The target is a DUF3126 domain-containing protein from Alphaproteobacteria.

Target sequence (residues written without a prefix): MTRSEIARVQEYLRITFANPRIVVKPPKKQGQPVEVYCADEFIGVLHRDEDEGEVSYDLHMSILDLDLPPDPSDARGL

Starting antibody Fv (heavy chain H:, light chain L:, each numbered sequentially): VH: EVQLVESGGGLVQPGGSLRLSCAASGYSFEDFTTHWVRQAPGKGLEWVARVLVEIDSKSYNQKFKGRFTLSVDNSKNTAYLQMNSLRAEDTAVYYCARTPLDWWGQGTLVTVSS VL: DIQMTQSPSSLSASVGDRVTITCRSSQSLVRVLGLNDLHWYQQKPGKAPKLLIYTANNLESGVPSRFSGSGSGTDFTLTISSLQPEDFATYFCSQLDVTSATFGQGTKVEIK

Here is the predicted structure of the unmutated complex.
């Protein structure tokens, strides 16, 4: 992603979520992932996608099972 | 700790020009869009223009027909609104604000009168 | 261009009254994520607007719980459940997109 694309995606996310603490960080080295943070907390990575000349940007967020509320059927504590 | 401070307002004759300043502090000015919004006395809010500073992406309210021009000075964390060919109806308090319009300056008054 | 119309233009009410202000947009304000691009501001004389409610129904930090927002699509409502003397102000609805912003004409709330 170019510097211009990063800035434009950041503006879009800040407006869409009404949240100025969303930050899209450029990679330190070319080829490294573009990372997204909110209030200094990592929330995901961006991937530029192009299909038939149409450009889109995918935000991939990993949600860890440890961060979810307990499953009432969870047998691990039994 | 976020601050936006407008300056450069004053009395000007019709047809005159004025440059407003919006000085930013407490955040990364380059990483945000800066907006100008005006309010005529006793009237509502009217969006004027915005600049996404890092990439110099600008948009203007077409009502002003190119009379108003944005510029920025990143070394001073300052956005400018150059207003030309001023008319009496341009009399207003001019605010600057950042995206997503969650933080506003206190405004600067522009009076266009003979 | 999106046009936003508030109703009423002004009102007078007593301390303790329930106050309702409406905002109607010329276009649906629903974004791709189901959030409504509709925000409410309070402005007191000689002061800058202060954000009260963002995305139709989310209360900004530090805003009293007597303020609430509702609605979706084109019709939105700001409610003050028990009007207080400090709520004397003008209220604006707004929308913001990546290129511009639009504001309602405002509703002036006067305390009897």
């Amino acid at each position: 992603m170019t510097r211009s694309e990063i800035a434009r995606v950041q503006e879009y996310l800040r407006i869409t979520f009404a949240n100025p603490r969303i930050v899209v960080k450029p990679p330190k080295k070319q080829g490294q992932p573009v990372e997204v943070y909110c209030a200094d907390e990592f929330i995901g990575v961006l991937h530029r996608d192009e299909d038939e000349g149409e450009v889109s940007y995918d935000l991939h967020m990993s949600i860890l099972d440890l961060d979810l509320p307990p499953d009432p059927s969870d047998a691990r504590g039994l | 700790e976020v601050q936006l401070v407008e300056s450069g307002g004053g009395l000007v004759q019709p047809g005159g020009s004025l440059r407003l300043s919006c000085a930013a502090s407490g955040y990364s000015f380059e990483d945000f869009t800066t907006h100008w919004v005006r309010q005529a006395p006793g009237k509502g809010l009217e969006w004027v223009a915005r600049v996404l500073v890092e990439i110099d992406s600008k948009s203007y309210n077409q009502k002003f027909k190119g009379r108003f021009t944005l510029s920025v000075d990143n070394s001073k964390n300052t956005a400018y609104l150059q207003m030309n060919s001023l008319r009496a109806e341009d009399t207003a308090v001019y605010y600057c604000a950042r995206t997503p319009l969650d933080w506003w300056g206190q405004g600067t008054l522009v009076t266009v009168s003979s | 261009d999106i046009q936003m119309t508030q109703s009423p233009s002004s009102l007078s009410a007593s301390v303790g009254d329930r106050v309702t202000i409406t905002c109607r947009s010329s276009q649906s304000l629903v974004r791709v994520l189901g959030l409504n691009d509709l925000h409410w501001y309070q402005q007191k004389p000689g002061k800058a607007p202060k954000l009260l409610i963002y995305t139709a129904n989310n209360l900004e930090s530090g805003v009293p719980s007597r303020f609430s927002g509702s609605g979706s699509g084109t019709d939105f409502t700001l409610t003050i459940s028990s009007l207080q003397p400090e709520d004397f102000a003008t209220y604006f609805c707004s929308q913001l997109d990546v290129t511009s912003a639009t504001f309602g004409q405002g509703t002036k709330v006067e305390i009897k």

All structures and binding effects described here are computed, and none has been measured.

## Step 1: H:L52 and L:V32

What happens when H:L52→R and L:V32→L are made together?

Result: Predicted affinity falls, and the starting design stays. H:L52 in CDR-H2 packs against helix residues A7 and R8, while L:V32 in CDR-L1 only grazes Y12. The variant has no reliable pose, so its contacts are unknown. An arginine beside R8 may be repelled, although either mutation could be responsible.

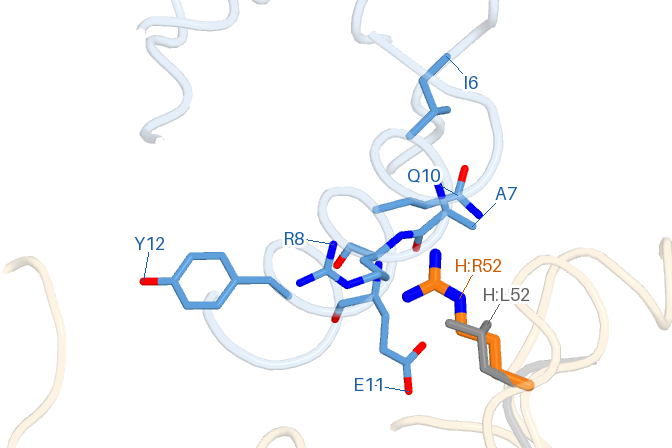
H:L52→R, overlaid on the earlier pose near A7, R8 and E11, with the old side chain gray, the new one orange and target residues blue. Here and below, any dashes link polar atoms that lie close in one sampled model; the text counts only contacts that most of the models share.

## Step 2: H:F32 and H:D102

How does the design fare with H:F32→L and H:D102→G?

Result: It is a poorer predicted binder. H:F32 in CDR-H1 lies against R14 and P20, and H:D102 in CDR-H3 also meets P20. Both replacements are smaller and may leave that proline less well covered, but the model cannot place this variant with confidence.

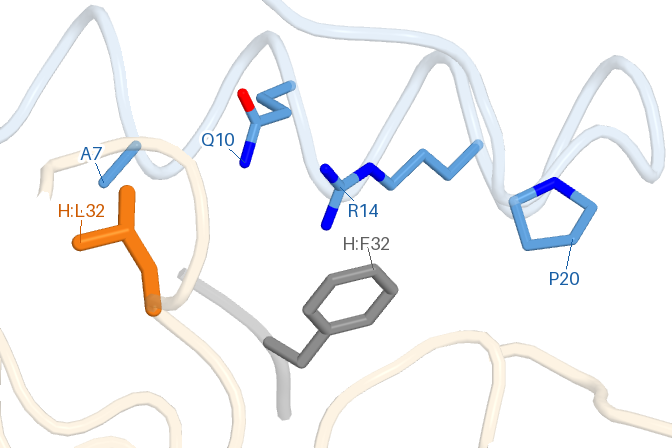
H:F32→L with target residues Q10, R14 and P20.

## Step 3: L:L96

What does L:L96→R do?

Result: The mutation is predicted to be deleterious. The original CDR-L3 leucine makes a hydrophobic contact with I15 on the target helix. No dependable pose emerges with arginine, whose long, charged side chain is probably a poor partner for isoleucine.

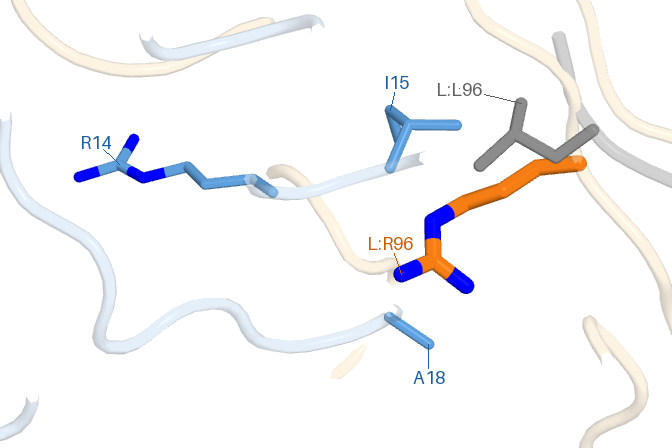
L:L96→R with target residues R14, I15 and A18.

## Step 4: H:D102

What is the effect of H:D102→Q?

Result: It is predicted to diminish binding. The aspartate rests against P20, while the glutamine variant's placement is uncertain. Glutamine is longer and uncharged, so the short acid may matter for fit or for the shape of CDR-H3.

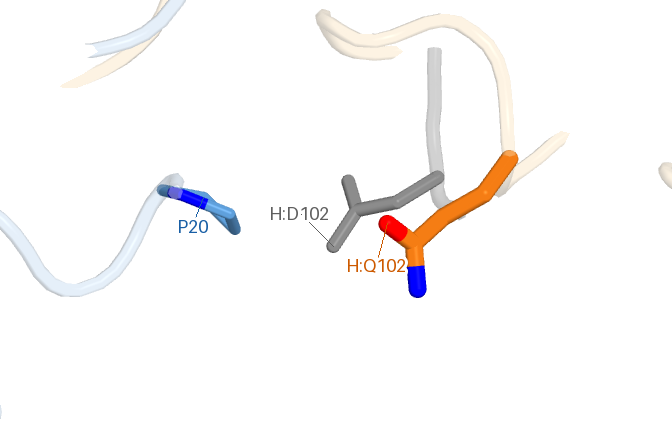
H:D102→Q with target residue P20.

## Step 5: H:D31 and H:L52

How does H:D31→E combined with H:L52→F turn out?

Result: Predicted affinity drops. H:D31 in CDR-H1 hydrogen-bonds through its backbone to Q10 and R14, which glutamate could in principle also do. Phenylalanine may be too bulky for the leucine's place against A7 and R8. The modelled complex is too uncertain to separate these effects.

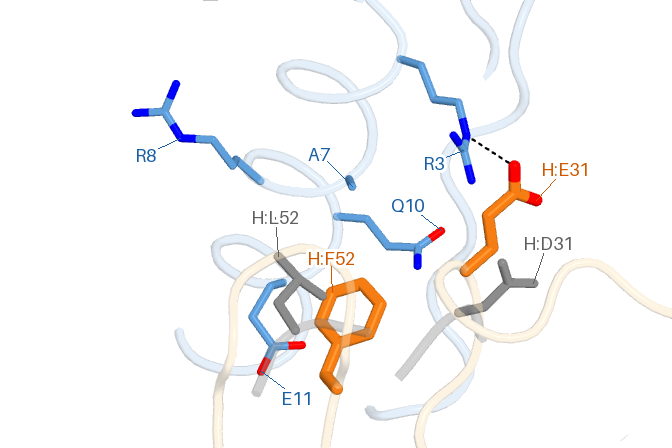
H:L52→F and H:D31→E with target residues A7, R8, Q10 and E11.

## Step 6: H:R98

What follows from H:R98→L?

Result: The variant is a poorer predicted binder, with no trustworthy pose. H:R98 in CDR-H3 packs against P20. Leucine is a reasonable partner for proline in general, so the loss suggests that arginine's reach or charge matters here.

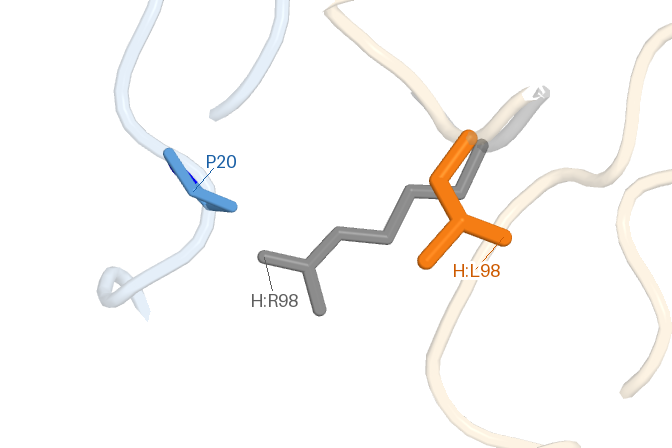
H:R98→L, overlaid on the earlier pose, with target residue P20.

## Step 7: H:E54 and H:I55

What do H:E54→D and H:I55→V do together?

Result: They are predicted to diminish binding. In CDR-H2, H:E54 packs against R3 and forms a salt bridge with it, while H:I55 lies on S4 and R8. Each mutation preserves the chemistry but removes a carbon. One or both side chains may now fall short of the helix, though no reliable pose confirms this.

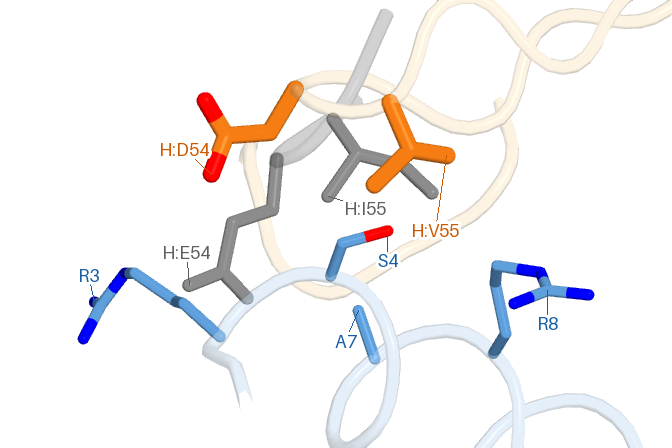
H:I55→V and H:E54→D with target residues R3, S4 and R8.

## Step 8: L:L96

How does L:L96→V compare with the best design so far?

Result: Predicted affinity falls. The pose is unresolved, but valine, though hydrophobic, is shorter and may not reach I15 as leucine does. Together with step 3, this suggests that the position needs both a nonpolar side chain and a suitable length.

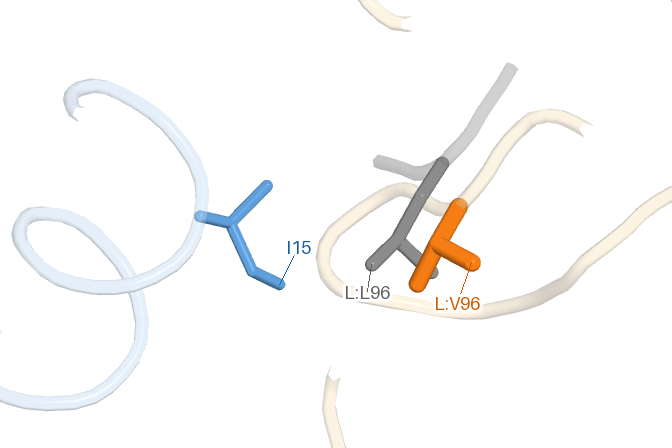
L:L96→V with target residue I15.

## Step 9: H:I55 and L:L35

What comes of pairing H:I55→S with L:L35→V?

Result: The pair is predicted to be deleterious. H:I55 covers S4 and R8, and L:L35 in CDR-L1 sits against F17. Both mutations remove nonpolar surface, which plausibly loosens the packing. The new contacts cannot be assigned confidently, and neither mutation can be singled out.

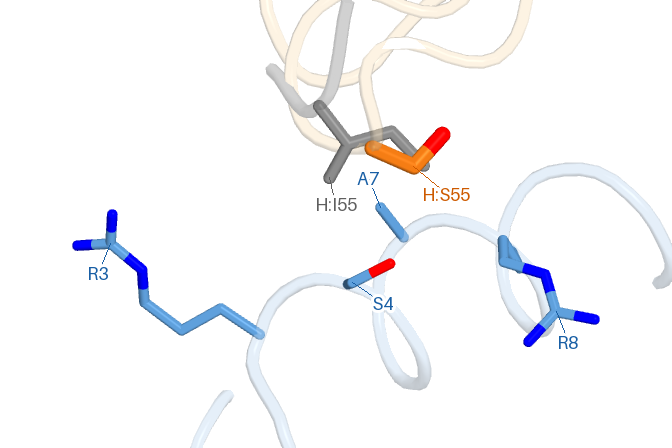
H:I55→S with target residues S4, A7 and R8.

## Step 10: H:P100

What does H:P100→V change?

Result: It is predicted to be neutral, and the starting design remains the best design so far. Valine keeps this CDR-H3 proline's contacts with A18 and P20 and adds I15. Elsewhere, H:L52 gains contact with E11 and H:T99 with R14, but H:T99 loses its hydrogen bond and packing with E11. The gains and losses appear to cancel.

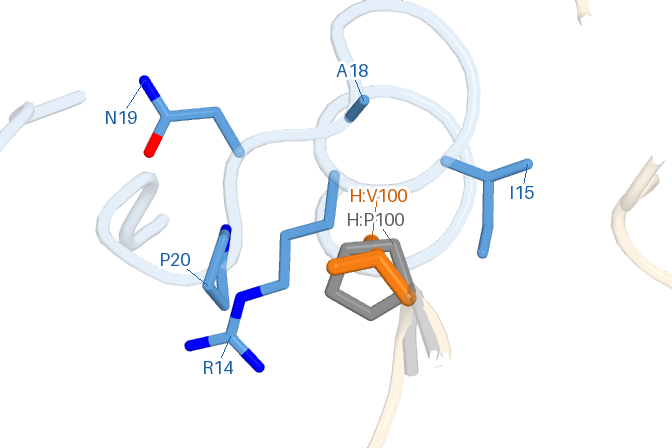
H:P100→V with target residues I15, A18 and P20.

## Step 11: H:D31

What happens with H:D31→R?

Result: Predicted affinity rises, and this variant becomes the best design so far. The backbone hydrogen bonds to Q10 and R14 persist, while the arginine adds one hydrogen bond to Q10 and another to the backbone of V24, in a target strand. Its length and hydrogen-bond donors probably explain the gain, letting it span helix and strand as aspartate cannot.

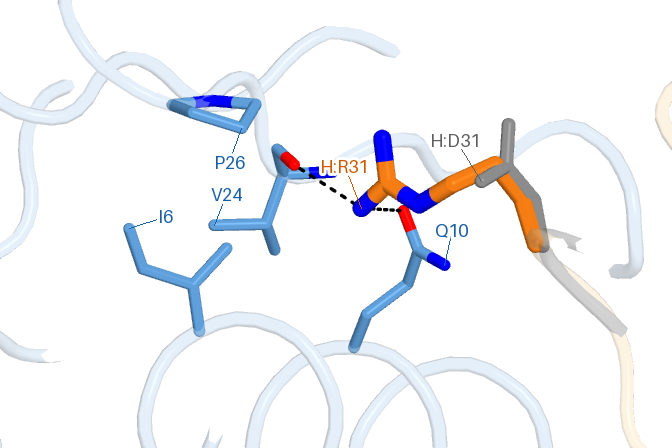
H:D31→R with target residues Q10, V24 and P26.

## Step 12: L:L33 and L:L35

With H:R31 in place, how do L:L33→F and L:L35→D fare?

Result: Predicted affinity falls sharply. Both CDR-L1 leucines pack against the ring of F17, and the variant yields no convincing pose. Aspartate puts a charge at a hydrophobic contact, and phenylalanine may crowd it. Either or both could account for the loss.

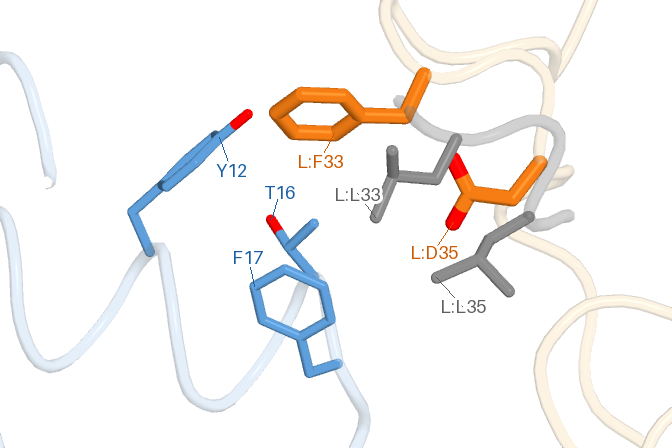
L:L33→F and L:L35→D with target residues Y12, T16 and F17.

## Step 13: H:F32 and H:L52

What is the outcome of H:F32→S with H:L52→W?

Result: The design is a poorer predicted binder, and its placement is uncertain. Serine removes the ring that lies on R14 and P20, while tryptophan adds considerable bulk beside A7 and R8. A gap at one site or crowding at the other would fit steps 1, 2 and 5, though none isolates either position.

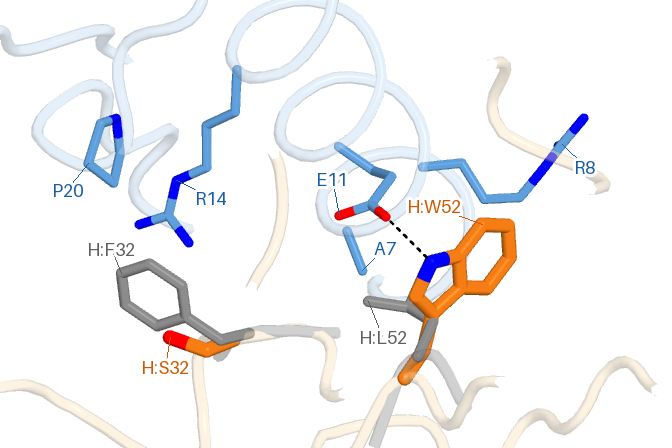
H:L52→W and H:F32→S with target residues A7, R8, R14 and P20.

## Step 14: L:D37 and L:Y54

What do L:D37→S and L:Y54→K bring?

Result: Together they are predicted to boost binding, and both are carried forward. Neither aspartate nor serine at L:37 in CDR-L1 touches the target consistently. At framework position L:54, lysine packs against A18 as tyrosine does, so the contact needs no aromatic ring. The pair makes the binder more positive, but the contacts do not explain the gain.

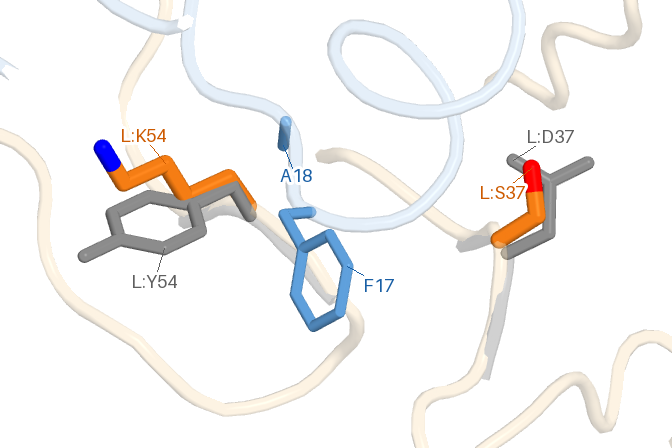
L:Y54→K and L:D37→S with target residues F17 and A18.

## Step 15: L:D97 and L:T99

How does the best design so far respond to L:D97→N and L:T99→L?

Result: It becomes a much poorer predicted binder, so both mutations are dropped. In CDR-L3, L:97 only brushes I15 before and after, and L:99 has no stable target contact in either form. L:R31 even gains a hydrogen bond to T16. These contacts do not account for the loss, which might reflect a change within the loop.

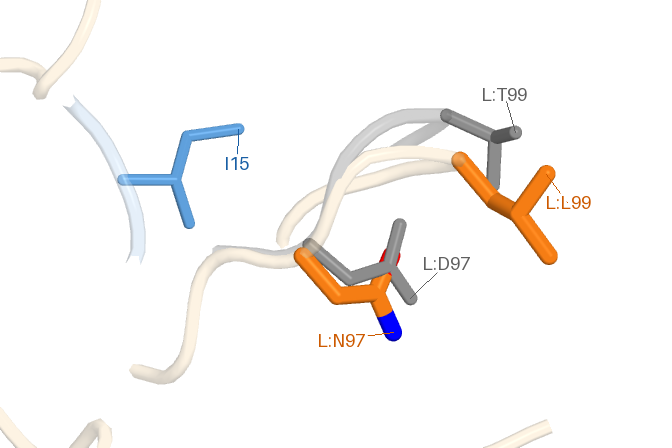
L:D97→N and L:T99→L with target residue I15.

## Step 16: H:S57 and L:S100

What is the effect of H:S57→D together with L:S100→G?

Result: The pair is predicted to be beneficial and joins the best design so far. Neither H:57 in CDR-H2 nor L:100 in CDR-L3 makes lasting contact with the target, before or after. H:L52 gains packing against E11, although that contact also appears in the neutral step 10. The benefit may be indirect and cannot be credited to either mutation alone.

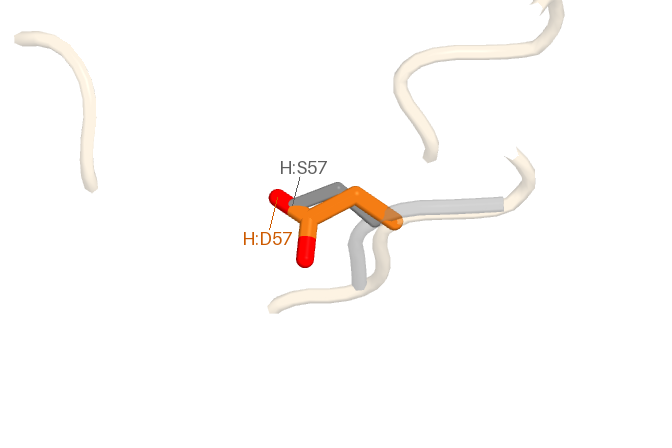
H:S57→D, with no target residue close enough to be drawn.

## Step 17: H:R31 and H:T33

What follows from H:R31→W and H:T33→F?

Result: The pair is predicted to diminish binding greatly and is not kept. H:R31 hydrogen-bonds to Q10, R14 and V24, while H:T33 in CDR-H1 hydrogen-bonds to E11 and packs against it. The variant has no credible pose. Tryptophan is unlikely to reproduce arginine's side-chain bonds, and phenylalanine lacks threonine's hydroxyl, so large rings probably suit one or both polar sites poorly.

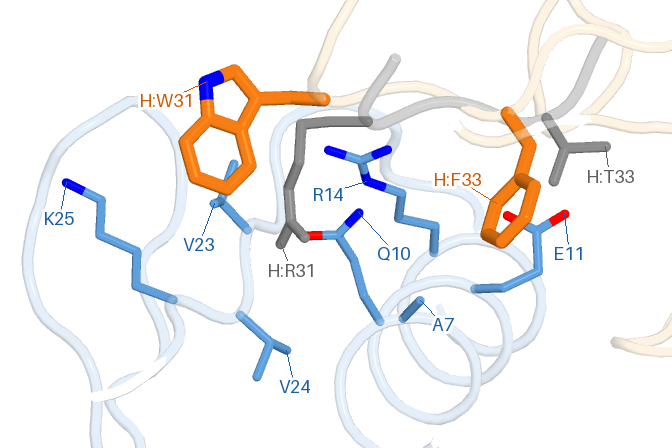
H:R31→W and H:T33→F with target residues Q10, E11, R14 and V24.

## The final design

The best design overall comes from step 16 and carries H:D31→R, H:S57→D, L:D37→S, L:Y54→K and L:S100→G. It is a far better predicted binder than the starting design, and its interface is modelled with confidence.

Final sequences: VH: EVQLVESGGGLVQPGGSLRLSCAASGYSFERFTTHWVRQAPGKGLEWVARVLVEIDDKSYNQKFKGRFTLSVDNSKNTAYLQMNSLRAEDTAVYYCARTPLDWWGQGTLVTVSS VL: DIQMTQSPSSLSASVGDRVTITCRSSQSLVRVLGLNSLHWYQQKPGKAPKLLIKTANNLESGVPSRFSGSGSGTDFTLTISSLQPEDFATYFCSQLDVTGATFGQGTKVEIK

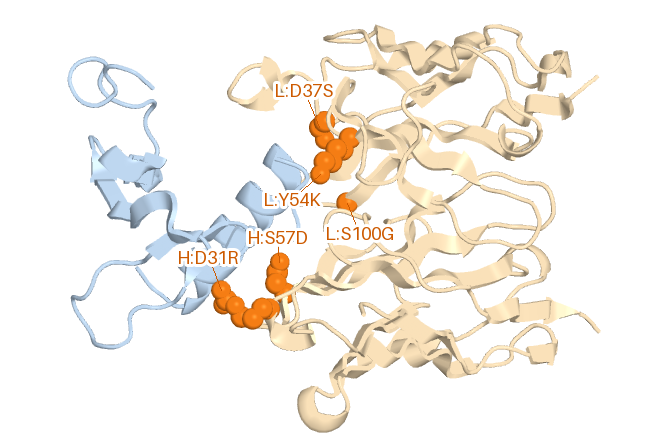
The final complex, with the target pale blue, the binder pale orange and side chains that differ from the start as orange spheres.

## What this target wants from a binder

The predictions favor a binder that lies along the helix from R3 to F17 and covers A18 and P20 in the following loop. On the polar side, they favor an arginine at H:31 reaching Q10 and the V24 backbone, the only gain traced to a single mutation. The modelled interface also uses threonines at H:33 and H:99 to hydrogen-bond with E11, and a glutamate at H:54 to pair with R3.

For packing, they favor medium-sized aliphatic side chains: H:L52 and H:I55 around A7 and R8, L:L96 on I15, L:V98 on Y12, and L:L33 and L:L35 on F17. P20 is covered by H:F32, H:R98, H:D102 and H:P100, where valine does about as well as proline. Lysine at L:54 suffices against A18.

The predictions disfavor arginine or valine at L:96, leucine at H:98 and glutamine at H:102. Paired mutations argue, less directly, against enlarging H:L52, shrinking H:F32, H:E54, H:I55 or L:L35, placing a charge against F17, and putting aromatic rings at H:31 and H:33. Positions with little target contact also deserve care: the predictions favor the pair H:D57 and L:G100, and strongly favor leaving L:D97 and L:T99 in place over the combination tried there.